Side-chain changes in a minibinder against a DUF2150 protein

The target is a DUF2150 domain-containing protein from Methanosarcinales.

Target sequence: MKKSEKEKEVQYYTKGRWDNWIQNVKESNFQIGDESGSSTEIFVNMMDDVILSCLNVISKRNAKKMSADNALNAISGISEIALCDVSPINEDVDMMIQSLQSSLLGALVSCECYIRGSYDTKTALPKLVKTAIETEENNPEKALECISTVGARILSGKPMPEIVFDVPDGLVAEWLDGVDSIVAAMALSNEK

Starting binder sequence: MAIELSKSAEKALERILSFLASGLAEEMRKYTKTFRDKFKEYREARKDDPNLSFSEFLKRVSKK

All structures here are predicted, and every shift in binding is a computational model's assessment of them, not a measurement.

The first step changes binder Phe19 to Leu in helix 1, with Leu24 to Ile and Glu27 to Phe in helix 2. Computed binding goes far down. In the starting design, Phe19 rests on target Gln98, Glu27 lies against target Met95 near the like charge of Glu91, and Leu24 has no steady contact. The variant cannot be placed reliably, so any benefit from removing that repulsion is hidden. The starting design remains the template, the best design so far, on which the next change is made.

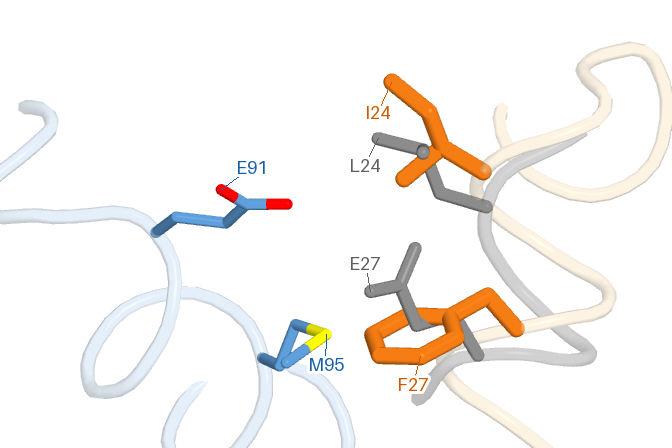
Binder Glu27 to Phe and Leu24 to Ile near target Glu91 and Met95, with old side chains gray, new ones orange and target residues blue. The close-ups each come from a single predicted structure, whose polar contacts are dashed; the discussion ignores those that don't recur across predictions.

Next, binder Glu4 to Asp in the opening loop joins Leu17 to Ile and Leu20 to Met in helix 1. This ranks far worse and is dropped. The template's Glu4 makes a backbone hydrogen bond with target Arg116, while Leu17 and Leu20 touch target Pro140 and Leu171, respectively. Each change preserves chemical class, yet together they leave no dependable binding arrangement.

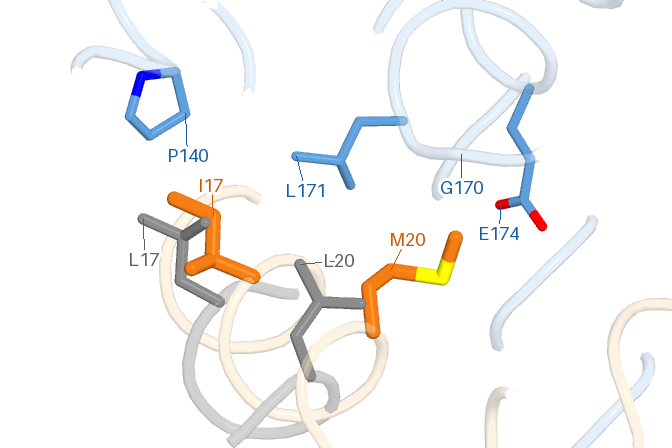
Binder Leu20 to Met and Leu17 to Ile, with target Pro140, Gly170, Leu171 and Glu174.

Changing Met1 to Leu, at the tip of the binder's opening loop, is expected to hurt greatly. Met1 only grazes target Glu145, which does not explain why the leucine variant's placement becomes uncertain. Methionine stays.

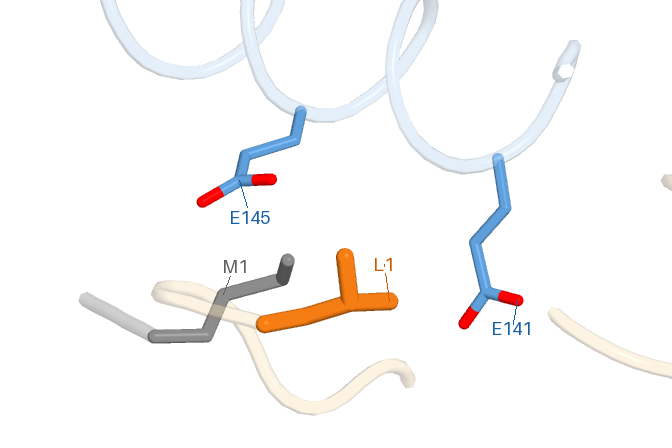
Binder Met1 to Leu beside target Glu141 and Glu145.

With binder Lys33 to Leu in helix 2, computed binding drops sharply. Lys33 has no consistent target partner, yet the variant lacks a reliable pose. A hydrophobic group may be unwelcome on an exposed helix face, but the contacts offer no explanation. The template keeps lysine.

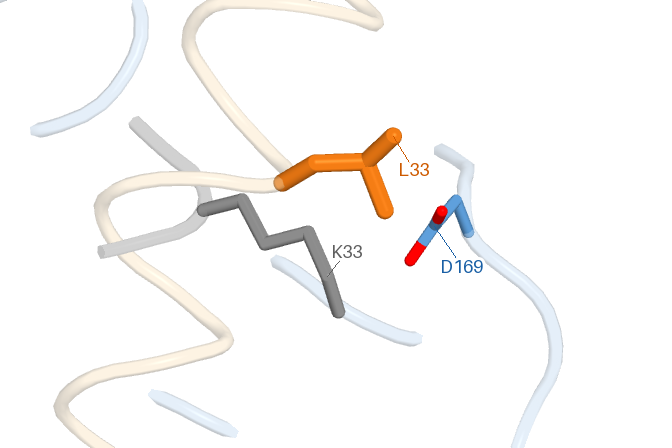
Binder Lys33 to Leu, with target Asp169.

The next step combines binder Ala12 to Leu and Arg15 to Lys in helix 1 with Met28 to Arg in helix 2. The design ranks better and becomes the template. Leu12 keeps alanine's contact with target Leu83 and also reaches Gln101. Lys15 retains the salt bridge to target Asp85 but gives up hydrogen bonds to the target backbone at Leu83 and Cys84. Where Met28 lay against target Met95, Gln98 and Ser99, Arg28 still touches Met95 and Gln98, hydrogen-bonds to the latter and forms a salt bridge with target Glu174.

Arginine plausibly suits this mixed surface because its stem can pack while its charged tip finds polar partners. The binder also shifts, with Lys7 and Ser8 gaining backbone hydrogen bonds to target Glu80. This step alone cannot assign the gain to any one change.

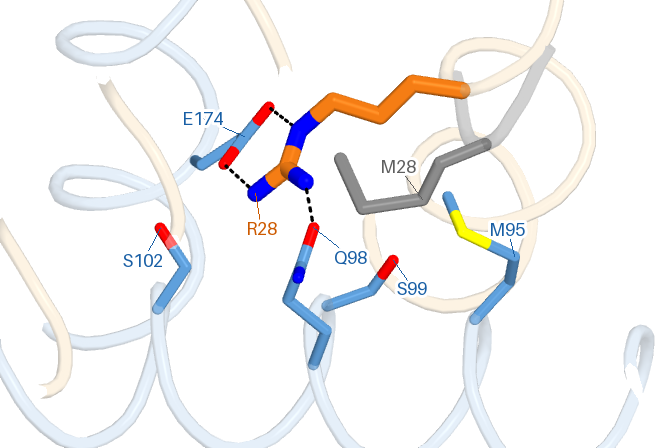
Binder Met28 to Arg among target Met95, Gln98, Ser99, Ser102 and Glu174.

In binder helix 3, Phe54 to Arg sends computed binding up. The ring sat against target Val44, Asp48 and Ala184. Arginine keeps the Val44 contact, forms a salt bridge with Asp48 and hydrogen-bonds to target Ser181. Giving the carboxylate a positive partner probably outweighs the packing lost at binder Phe35 and Phe39. Arg54 is carried forward.

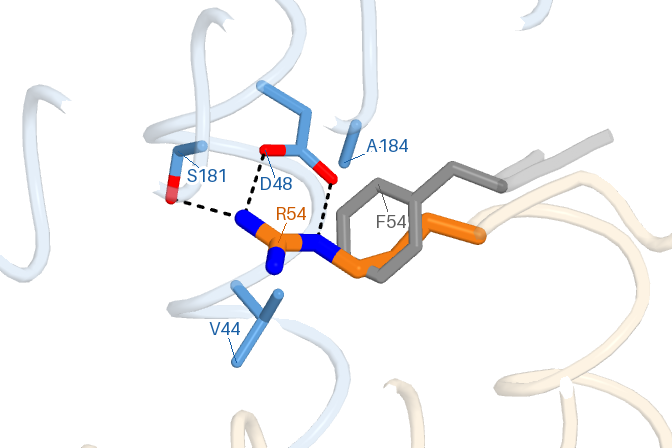
Binder Phe54 to Arg, with target Val44, Asp48, Ser181 and Ala184.

Binder Lys47 to Arg, in helix 2, leaves computed binding about the same. Neither side chain holds a steady target contact, and the charge is preserved. Binder Lys38 picks up a contact with target Thr40, to no evident effect, and the template is unchanged.

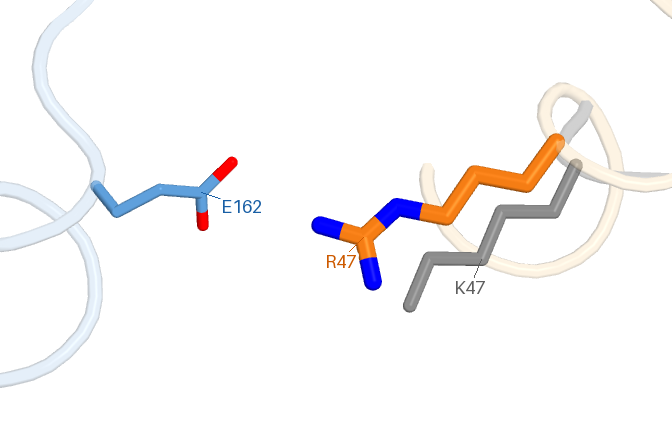
Binder Lys47 to Arg, with target Glu162.

Binder Glu4 to Asp in the loop, Ser8 to Asp in helix 1 and Tyr31 to Asp in helix 2 come together. They rank far worse and are discarded. In the template, Glu4 pairs with target Arg116, and Ser8 hydrogen-bonds to target Glu80. Tyr31 nestles against target Ile32, Met95 and Met96 while hydrogen-bonding to Asp92. The variant has no trustworthy pose, but new negative charges beside target Glu80 and Asp92 would likely be repelled, and the ring's packing would be lost.

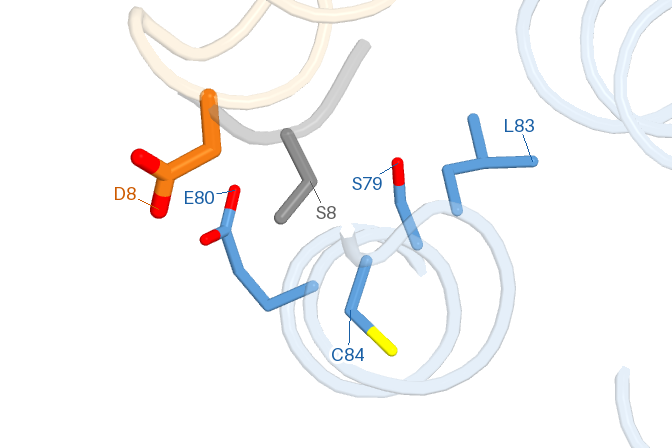
Binder Ser8 to Asp, overlaid on the template's pose, with target Ser79, Glu80, Leu83 and Cys84.

Phe39 to Met, in binder helix 2, is expected to hurt. Both side chains touch target Val44 and Met47, but only the ring also reaches target Asp177. A broad, rigid group seems to fill this space better than a flexible chain, though contacts elsewhere also rearrange. Phe39 is retained.

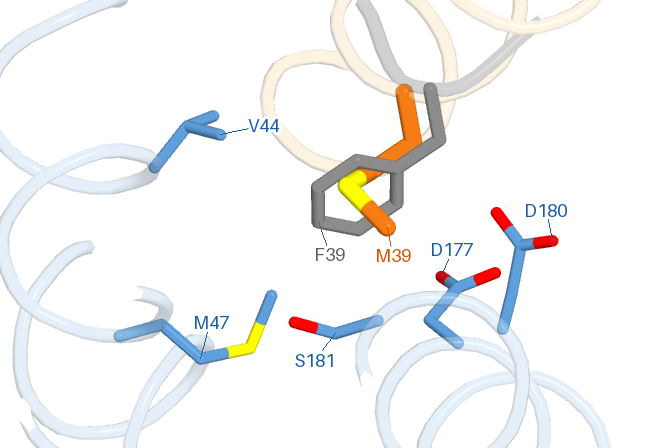
Binder Phe39 to Met among target Val44, Met47, Asp177, Asp180 and Ser181.

One helical turn earlier, binder Phe35 to Tyr ranks about level with the template. Phenylalanine occupies a largely hydrophobic pocket formed by target Phe43, Val44, Met96, Ser99 and Leu100. Tyrosine keeps these contacts, adds target Met47 and hydrogen-bonds to the Met96 backbone. The cost of removing water from its hydroxyl may cancel that gain. The template keeps Phe35.

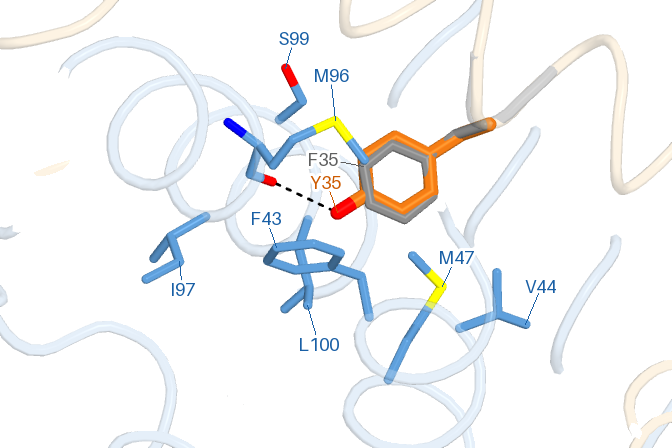
Binder Phe35 to Tyr, with target Phe43, Val44, Met47, Met96, Ser99 and Leu100.

When binder Arg28 to His and Phe35 to Leu in helix 2 accompany Leu58 to Ala in helix 3, computed binding goes down. His28 hydrogen-bonds to target Gln98 and Glu174 but lacks arginine's salt bridge and its contact with target Met95. Leu35 loses target Phe43 and Val44, and Ala58 keeps target Glu41 but also loses Val44. Weaker charge pairing and thinner packing could both contribute. None of these changes is kept.

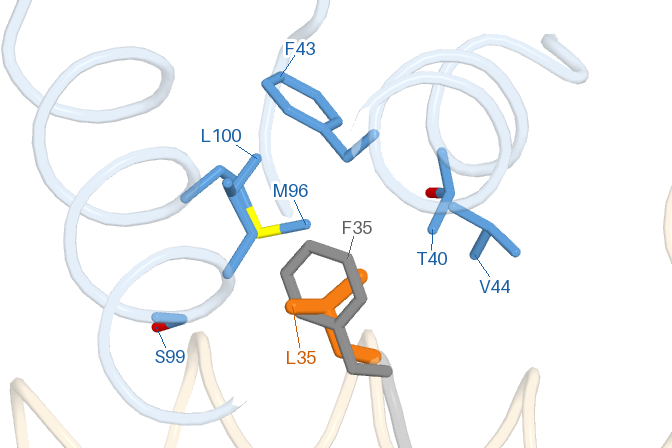
Binder Phe35 to Leu, with target Thr40, Phe43, Val44, Met96, Ser99 and Leu100.

On its own, binder Arg28 to Asn ranks far worse. Asparagine still touches target Met95, but the hydrogen bond to Gln98 and the salt bridge to Glu174 disappear, as do some distant contacts at binder Ser6 and Ser53. Polarity alone appears insufficient: position 28 probably needs to reach those target partners, ideally with a positive charge. Arg28 stays.

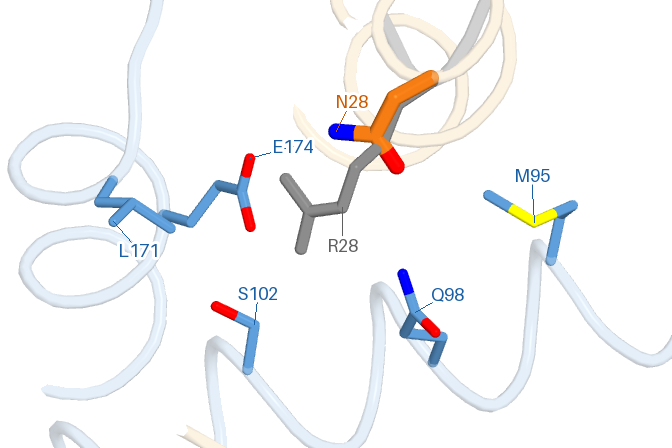
Binder Arg28 to Asn near target Met95, Gln98, Ser102, Leu171 and Glu174.

Along binder helix 2, the next step makes Tyr31 to Arg, Phe35 to Tyr and Lys38 to Leu. Computed binding falls steeply, so the template stands. Arg31 gains a salt bridge with target Asp92 but loses contact with Met96. Leu38 gives up lysine's salt bridge to target Glu41 and merely brushes Thr40. Tyr35 now misses target Ser99 and Leu100. Since Tyr35 alone is neutral, suspicion falls on the other changes or on the combination.

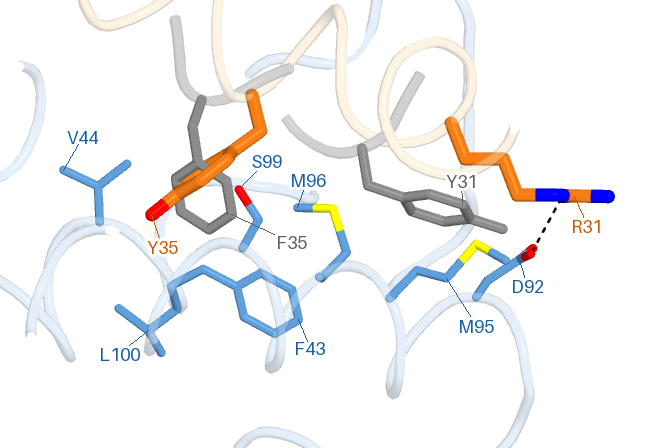
Binder Phe35 to Tyr and Tyr31 to Arg, with target Phe43, Val44, Asp92, Met95 and Met96.

Binder Ile3 to Tyr in the loop, together with Phe35 to Leu and Arg46 to Tyr in helix 2, is expected to hurt. Ile3 lies against target Val109, Leu144 and Glu145. Tyr3 instead leans on target Arg116, whose salt bridge with binder Glu4 is lost. Leu35 again misses target Val44. Tyr46 meets target Ala187 more fully than arginine did, apparently without making up for these losses. The changes are set aside.

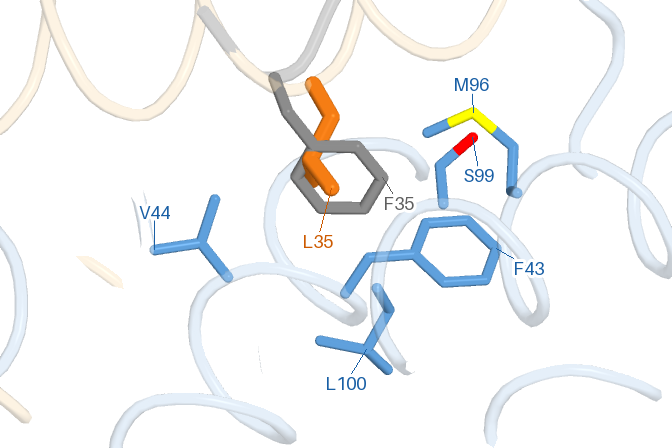
Binder Phe35 to Leu among target Phe43, Val44, Met96, Ser99 and Leu100.

Combining binder Glu4 to Asp in the loop with Arg28 to Val and Arg43 to Glu in helix 2 gives a design that ranks far worse. The original residues form salt bridges with target Arg116, Glu174 and Asp180, respectively. The variant's position is too uncertain to read contacts from, but aspartate has less reach, valine has no charge, and glutamate would probably repel target Asp180. The template is retained.

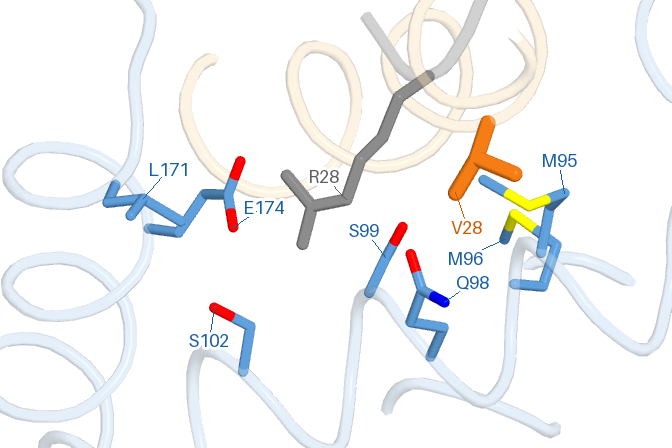
Binder Arg28 to Val, overlaid on the template's pose, with target Met95, Gln98, Ser99 and Glu174.

The best design overall carries Ala12 to Leu, Arg15 to Lys, Met28 to Arg and Phe54 to Arg. It ranks far better than the start, and its interface is predicted with confidence.

Final binder sequence: MAIELSKSAEKLLEKILSFLASGLAEERRKYTKTFRDKFKEYREARKDDPNLSRSEFLKRVSKK

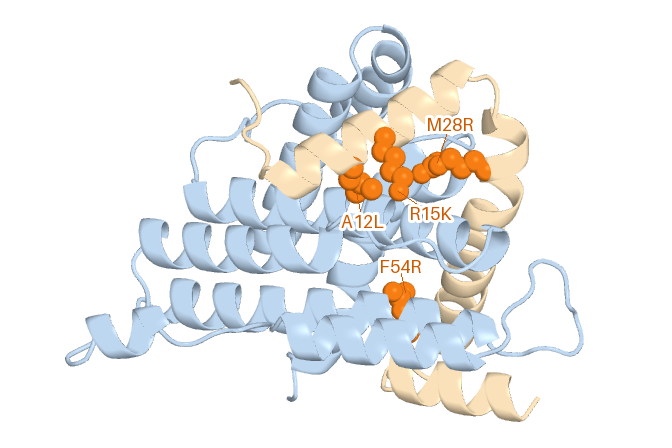
The final complex, with the target pale blue, the binder pale orange and the side chains that differ from the start as orange spheres.

The predictions favor a binder with an aromatic center on helix 2 and positive side chains reaching the target's surrounding acids. The clearest cases are binder Arg28, facing target Gln98 and Glu174, and binder Arg54, facing target Asp48. At the center, position 39 prefers phenylalanine to methionine, and position 35 accepts phenylalanine or tyrosine in the pocket around target Val44 and Met96. Evidence from combined changes, and therefore less certain, supports hydrophobic Ile3 and Leu12, a small hydrogen-bonding Ser8, an aromatic Tyr31, and the salt bridges from binder Glu4, Lys15, Lys38 and Arg43.

The predictions argue against shortening binder position 28, shrinking the side chains that cover target Val44, and placing acids opposite the target's acids. They also counsel care at the margins, since leucine at binder position 1 or 33 sharply lowers the starting design's computed binding even though the original residues make little or no contact.